# Side-chain changes in a minibinder against a DUF1540 protein

The target was a DUF1540 domain-containing protein from Eubacteriales, possibly a single domain of a longer chain. Its site consisted mostly of loops, with some helix and strand residues, and faced helices 2 and 3 of an 83-residue minibinder.

Target sequence: MPKVSCSVESCYYNNSSVCQAEKLQVGGEGASITEATYCESYTSKQNARNAIEQVGYPGQTETICCDVNTCMYNSGWKCSLNEIEISSLCNVSNYAHTDCLSFERNS

Starting binder sequence: DLADRITVTLDGERRTFPAGDPRLEAIIEAKLRRHGYPAFLAEKILATLRANRAYRSIASPSERRLIARHLKRSIADWARLLQ

Computed backbone of the complex, before any changes:
Amino acid sequence: MPKVSCSVESCYYNNSSVCQAEKLQVGGEGASITEATYCESYTSKQNARNAIEQVGYPGQTETICCDVNTCMYNSGWKCSLNEIEISSLCNVSNYAHTDCLSFERNS
Amino acid sequence: DLADRITVTLDGERRTFPAGDPRLEAIIEAKLRRHGYPAFLAEKILATLRANRAYRSIASPSERRLIARHLKRSIADWARLLQ
């Protein structure tokens, strides 16, 4: 089971710096730098009711899906790493403010 | 300091600035806008620059470690973007 460490404490799925989204989606197609990636699964605690019904209840992460086709760890639109880190240096109010710190460009 | 100087290409000329130079934010934002990058990208790069400038004054060890990890991932890639 992959592990997602996450410093974005405003996210509903963050439990003690570990992500509890069963299927995590990382976005940022064509990203050339880390700041161009983001966690699409980010859900504010205020909006959690809607996200739970649409993305499921919090639980152990089973799959890391990834649209970042420029990342060397993207294999079949999933992350091949057994552990990734999501963070932000911004004030987070939406998914675009988050970053995948495990991103590495494949060229 | 994890990054003391940042190099940007402006109209075909390479210029190197101290990372704390107040002109850098406007220069980087303008360069990203000229190349059609989304506004959130500029916002996140500027946040990283501000974190780098504030790094030494941050009292929290865990916050300092997070910033250091973020900067380490970002800096080499920025050179390609800004040049």

The site drew mainly on three stretches of the target: Ser32 to Tyr38, Glu85 to Cys90, and Ala96 to Leu101. All structures and binding outcomes here came from computational prediction, and none was measured in an experiment. Each variant was made from, and compared with, the best design up to that point, called the reference.

## 1. R69K and D77W

This pair of helix 3 substitutions was predicted to be harmful. Lys69 kept the arginine's salt bridge to target Glu85, while Trp77 lay against target Ile33, as the aspartate had, and also reached Arg105. Nearby, binder Trp78 lost its hydrogen bond to target Glu35. Neither substitution could be blamed alone, and the starting design remained the reference.

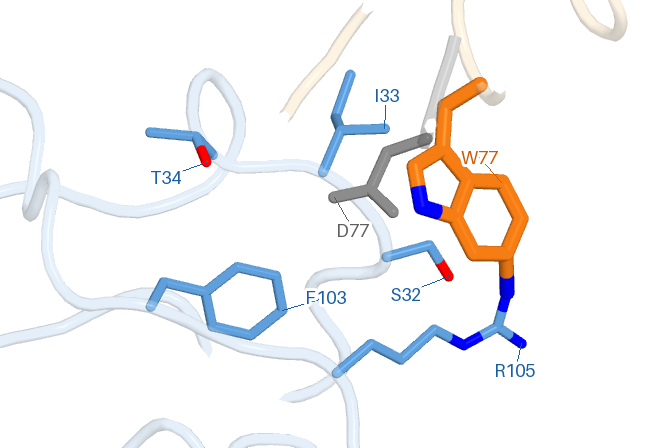
D77W near target Ile33 and Arg105, with the old side chain in gray, the new one in orange and target residues in blue. Dashes in these pictures mark polar contacts in a single prediction; the description keeps to bonds found in a majority of the models.

## 2. A47D and R73L

Predicted affinity was much lower, and the binder could not be placed reliably. In the reference, Ala47 on helix 2 touched target Cys90, while Arg73 on helix 3 hydrogen-bonded to the target backbone at Leu101 and Phe103 and paired with Glu104. Leucine cannot make those polar interactions, and aspartate put a charge at a nonpolar contact, so either might have been responsible.

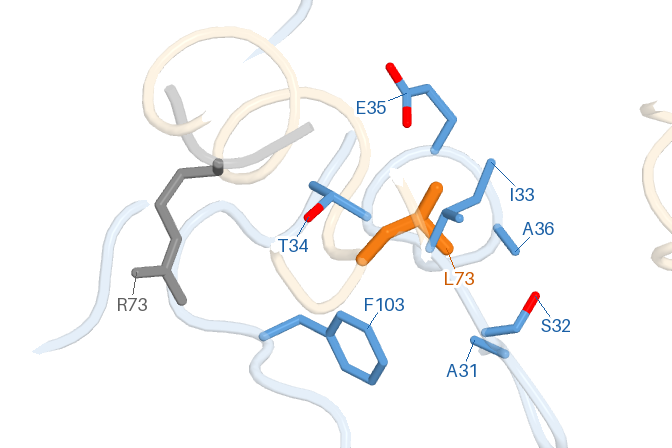
R73L laid onto the earlier design's pose, near target Ile33, Thr34 and Phe103.

## 3. A47H

On its own, A47H was predicted to be very harmful. No dependable binding arrangement emerged, so there were no new contacts to inspect. The alanine's methyl group had rested on target Cys90, and a larger, more polar ring may have been hard to fit against that loop.

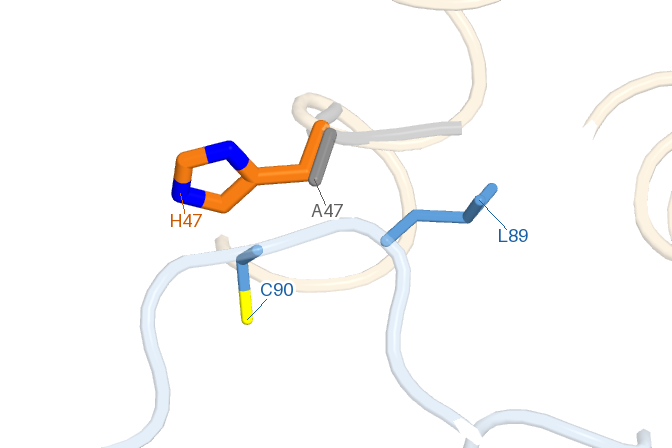
A47H beside target Leu89 and Cys90.

## 4. K44H

This helix 2 substitution gave far lower predicted affinity and left the binder's position uncertain. Lys44 had formed a salt bridge with target Asp99 and hydrogen bonds to the target backbone at Glu35, Thr37, Ala96 and Thr98. A pocket lined with oxygen atoms suits lysine's charged amino group. Histidine, shorter and mostly neutral, probably could not supply the same reach or charge.

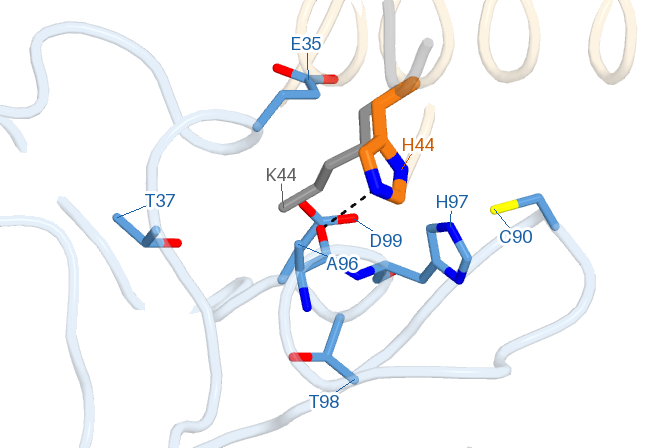
K44H among target Glu35, Thr37, Ala96, Thr98 and Asp99.

## 5. D77S

D77S, on helix 3, was predicted to be helpful. Serine kept the contact with target Ile33 and added a hydrogen bond to the backbone of Thr34, while binder Leu71 came against target Leu89. That hydrogen bond did not persist in later references, so it was at best a tentative explanation. This variant became the reference.

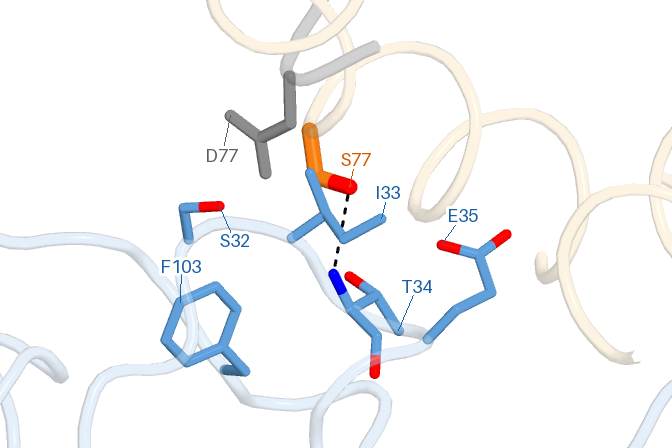
D77S next to target Ile33, Thr34 and Glu35.

## 6. T48S and L66R

Together, these substitutions raised predicted affinity. On helix 3, Leu66 had only grazed target Ser7 and Glu85, whereas Arg66 hydrogen-bonded to target Ser7, Ser87 and the backbone of Ser88. On helix 2, Ser48 gave up the threonine's hydrogen bond to target Glu35 and most of its contact with Leu89. A long hydrogen-bond donor reaching a serine-rich patch seemed the likelier source of the gain, although neither change was tested alone. Both were carried forward.

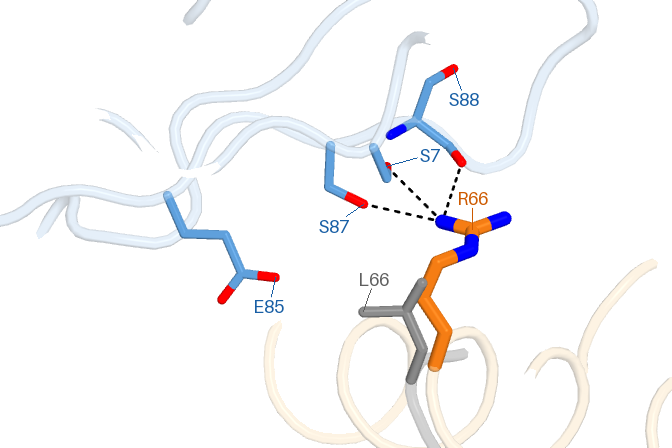
L66R with target Ser7, Glu85, Ser87 and Ser88.

## 7. Y37F and A47H

The combination was predicted to be harmful. Phe37, in a binder loop, just brushed target Ile33, where the tyrosine had made no steady contact. His47 touched target Leu89 as well as Cys90 and hydrogen-bonded to the Leu89 backbone. However, binder Phe40 lost target Tyr38 and Ala96, and binder Glu43 lost target His97, suggesting that the local gains came at a cost further along helix 2.

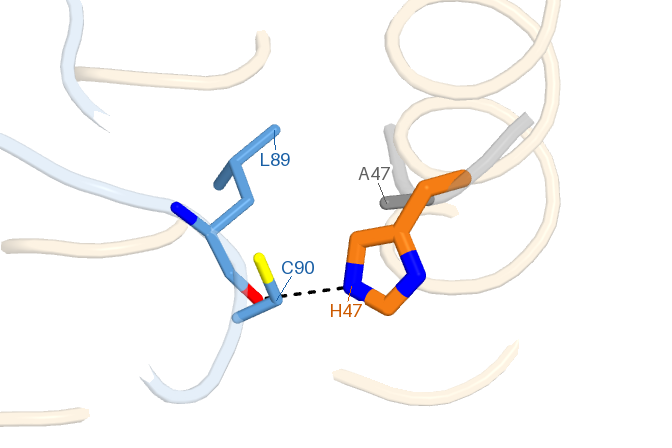
A47H against target Leu89 and Cys90.

## 8. F40W and R66M

Predicted affinity was far lower with this pair. Trp40 on helix 2 still met target Tyr38 but exchanged Ala96 for Ala36, and binder Glu43 let go of target His97. Met66 stayed against target Ser7 but had no side-chain donor to replace the arginine's hydrogen bonds. Their loss, the bulkier ring at position 40, or both could have explained the drop.

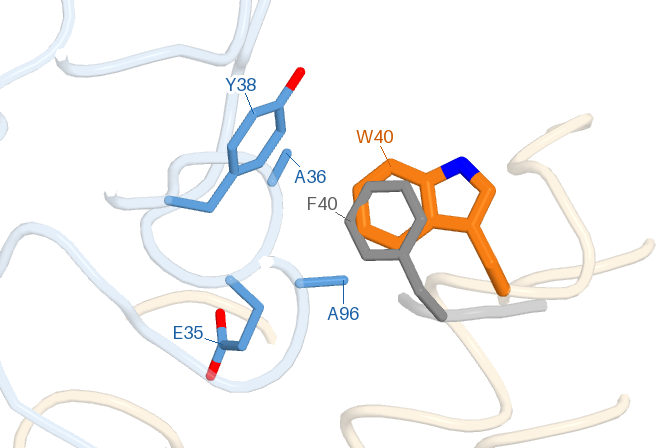
F40W near target Ala36, Tyr38 and Ala96.

## 9. L41E and S74E

Introducing these glutamates was predicted to be very harmful, and no trustworthy complex was obtained. Binder Leu41 had covered target Ile33, Glu35 and Ala36, and binder Ser74 had hydrogen-bonded to the same Glu35. Both substitutions therefore put negative charge at positions facing an acidic residue, making repulsion a plausible cause.

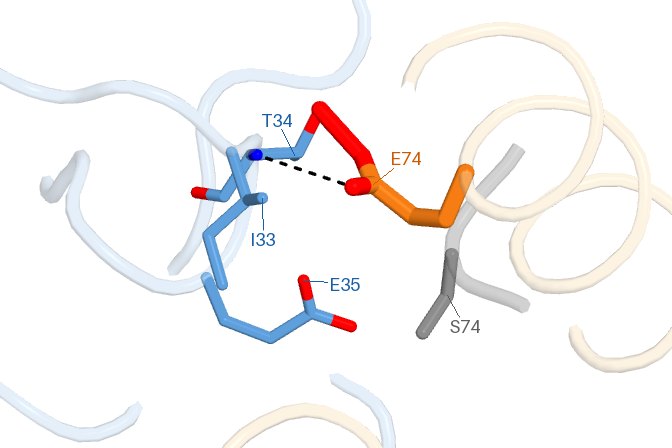
S74E beside target Ile33, Thr34 and Glu35.

## 10. E43R and S77E

These substitutions were predicted to be harmless, leaving modelled affinity about unchanged. Arg43 on helix 2 lost the glutamate's hydrogen bond to target His97 and found no steady partner. Glu77 kept target Ile33 and hydrogen-bonded to Thr34, but sat near the like charge of target Glu35. Gains and losses may have cancelled, or both may have been small. The reference stayed as it was.

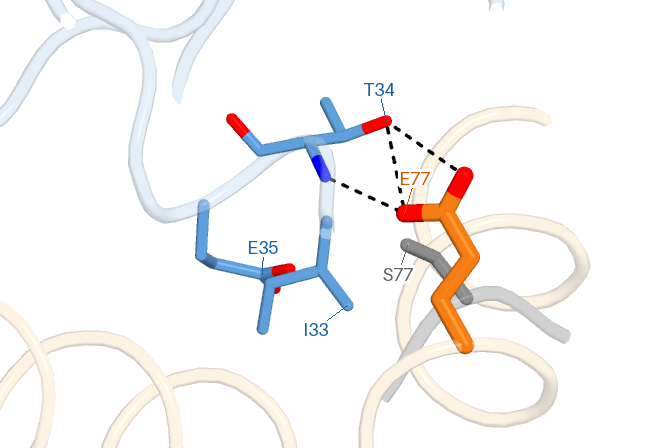
S77E alongside target Ile33, Thr34 and Glu35.

## 11. E43D and H70L

This variant had much lower predicted affinity. His70 on helix 3 had hydrogen-bonded to target Ser87 and Asp99 while nestling among Ser88, Leu89 and Leu101. Leucine kept only the Leu89 contact, and binder Arg66 lost its bonds to target Ser7 and Ser87. The shorter Asp43 scarcely reached target His97. The wider damage lay around position 70, although its share was not isolated.

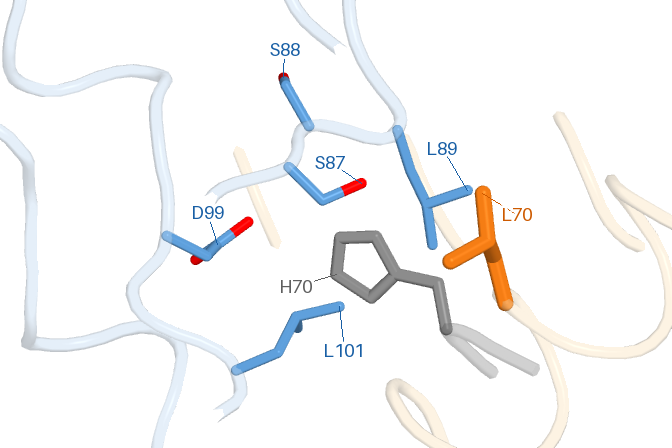
H70L among target Ser87, Leu89, Asp99 and Leu101.

## 12. R66Y and R69L

Replacing both arginines was predicted to be strongly harmful. Tyr66 still hydrogen-bonded to target Ser7 and Ser87 and added Glu85, but missed the Ser88 backbone. Leu69 lost the salt bridge to target Glu85 and made no lasting contact. Neutral hydrogen bonds may have been a poor replacement for positive charge beside this acidic strand residue.

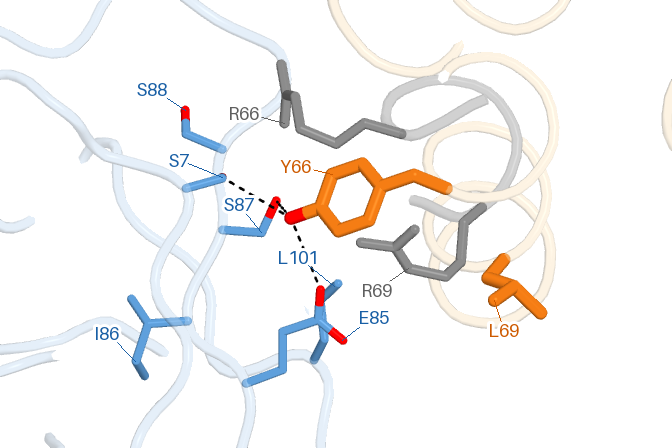
R66Y and R69L near target Ser7, Glu85, Ser87 and Ser88.

## 13. A47H

Tried alone on the reference carrying T48S, L66R and D77S, A47H lowered predicted affinity. Histidine touched target Cys90 as alanine had, but the hydrogen bond from binder Glu43 to target His97 disappeared, as in variant 7. The histidine was thus unfavorable even without Y37F, perhaps because its bulk disturbed the seating of helix 2.

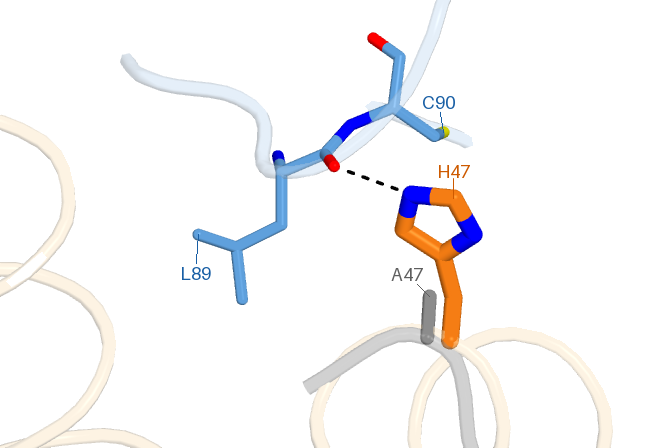
A47H next to target Leu89 and Cys90.

## 14. G20S and L41V

Predicted affinity was higher with these substitutions. Position 20, in a binder loop, had no steady target contact before or after. Val41 on helix 2 kept target Glu35 and Ala36 but no longer reached Ile33, and binder Lys44 gained close packing against target Asp99. A smaller neighbor might have let the lysine settle better, but the contacts did not clearly explain the gain. Both substitutions entered the reference.

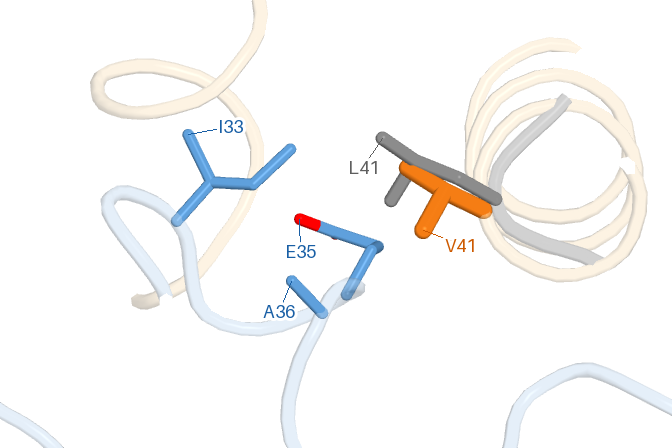
L41V with target Ile33, Glu35 and Ala36.

## 15. I67V and L81P

This helix 3 pair was predicted to be harmful. Val67 preserved the contact with target Leu89, while Pro81 traded the leucine's packing on target Ile33 for a backbone hydrogen bond to target Arg105. Binder Tyr37 and Ser48 also gained hydrogen bonds. Reduced hydrophobic coverage, or proline's tendency to disrupt a helix, may have outweighed those additions.

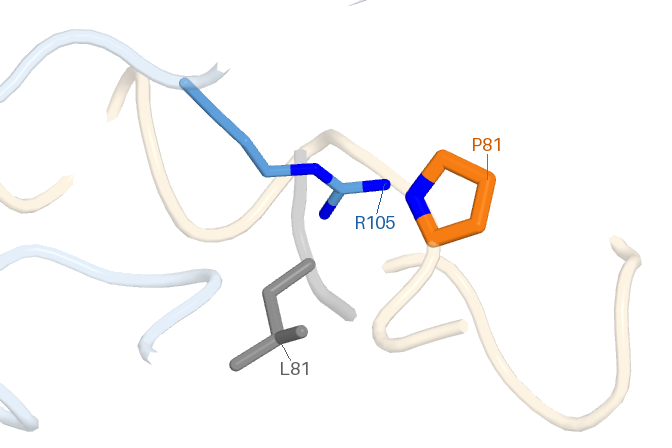
L81P near target Arg105, with the old binder laid onto the new pose.

## 16. H70W

This single substitution made predicted affinity much lower. Tryptophan still lay against target Ser87, Leu89, Asp99 and Leu101, but lacked the histidine's hydrogen bonds to Ser87 and Asp99. Binder Glu43 and Lys44 also lost contacts. Taken with variant 11, this suggested that the pocket needed a compact polar ring and that hydrophobic packing was not enough.

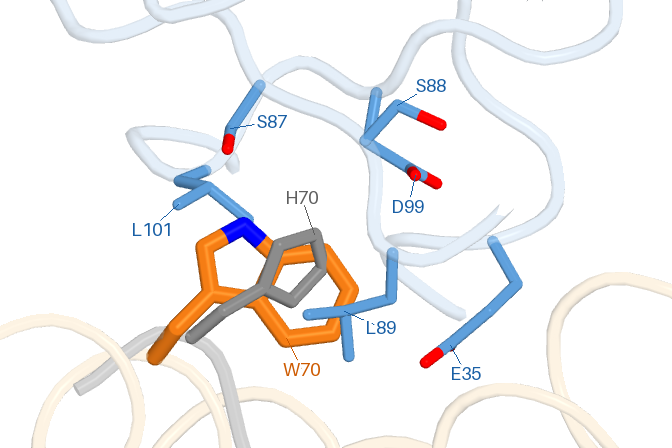
H70W surrounded by target Ser87, Leu89, Asp99 and Leu101.

## 17. F40W and K44R

These helix 2 substitutions were predicted to be very harmful. Arg44 retained the salt bridge to target Asp99 and the backbone bonds to Glu35 and Ala96, but lost those to Thr37 and Thr98. Trp40 kept target Ala36 while losing Tyr38 and Ala96. Arginine's broad, flat tip may have fitted less well than lysine's despite the same charge, though the tryptophan could also have contributed.

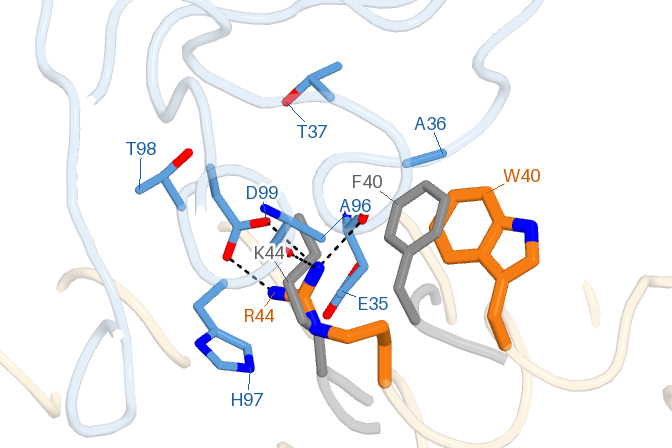
K44R and F40W near target Ala36, Thr37, Ala96, Thr98 and Asp99.

## 18. V41A and R66Y

Predicted affinity fell a long way with this pair. Ala41 hardly reached target Glu35 and Ala36, which valine had covered. Tyr66 reproduced the arginine's hydrogen bonds to target Ser7, Ser87 and the Ser88 backbone, yet binder His70 lost its hold on target Asp99. Matching the partners at position 66 was therefore no guarantee, and lost packing or lost charge may have mattered.

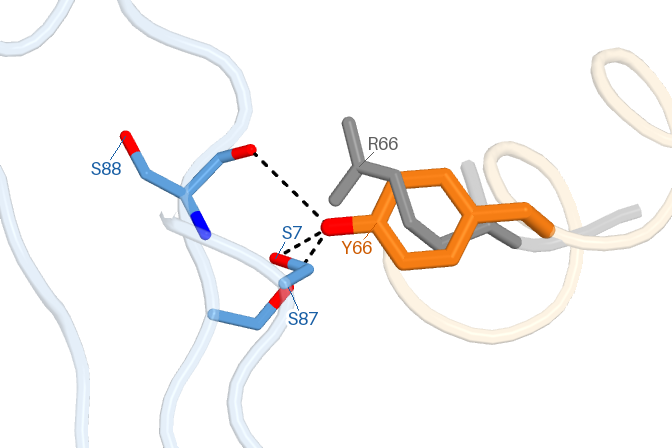
R66Y beside target Ser7, Ser87 and Ser88.

## 19. R66Y and S74Q

This combination was predicted to be strongly harmful. Here Tyr66 merely skimmed target Ser7 and made none of the arginine's hydrogen bonds. Gln74 lay against target Leu89 and Leu101 instead of bonding to Glu35, and binder His70 again lost its bond to target Asp99. The two changes together appeared to unsettle the polar contacts along helix 3.

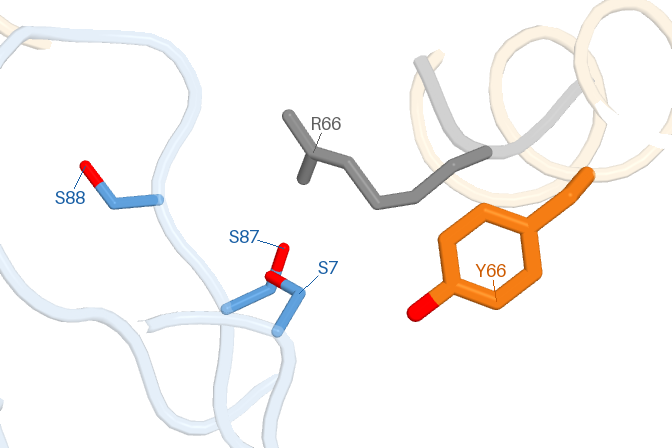
R66Y with target Ser7, Ser87 and Ser88.

## The best design and what the target favored

Variant 14 was the best design overall, carrying G20S, L41V, T48S, L66R and D77S. Its predicted affinity was far higher than that of the starting design, and its interface was modelled with confidence.

Final binder sequence: DLADRITVTLDGERRTFPASDPRLEAIIEAKLRRHGYPAFVAEKILASLRANRAYRSIASPSERRRIARHLKRSIASWARLLQ

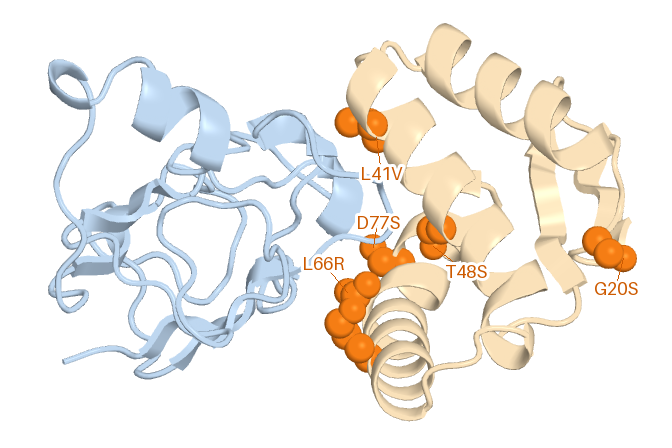
The whole final complex, with the target in pale blue, the binder in pale orange and side chains that differ from the start as orange spheres.

On binder helix 2, the predictions favored lysine at position 44, reaching target Asp99 and the surrounding backbone oxygens. Around it they favored nonpolar side chains of limited size: phenylalanine at 40, valine at 41 and alanine at 47. On helix 3, they favored histidine at 70 to bridge target Ser87 and Asp99, arginine at 66 for the target's serine patch, arginine at 69 facing target Glu85, and a small hydroxyl at 74 for target Glu35. Serine was preferred over aspartate at 77. The evidence was most direct for binder positions 44, 47, 70 and 77, since the others were changed only in pairs.

The predictions argued against extra bulk at binder positions 40 and 47, hydrophobic replacements for His70, acidic residues at 41 and 74, and removing positive charge from 44, 66 or 69. They generally did not reward a new local contact when established contacts elsewhere were lost with it.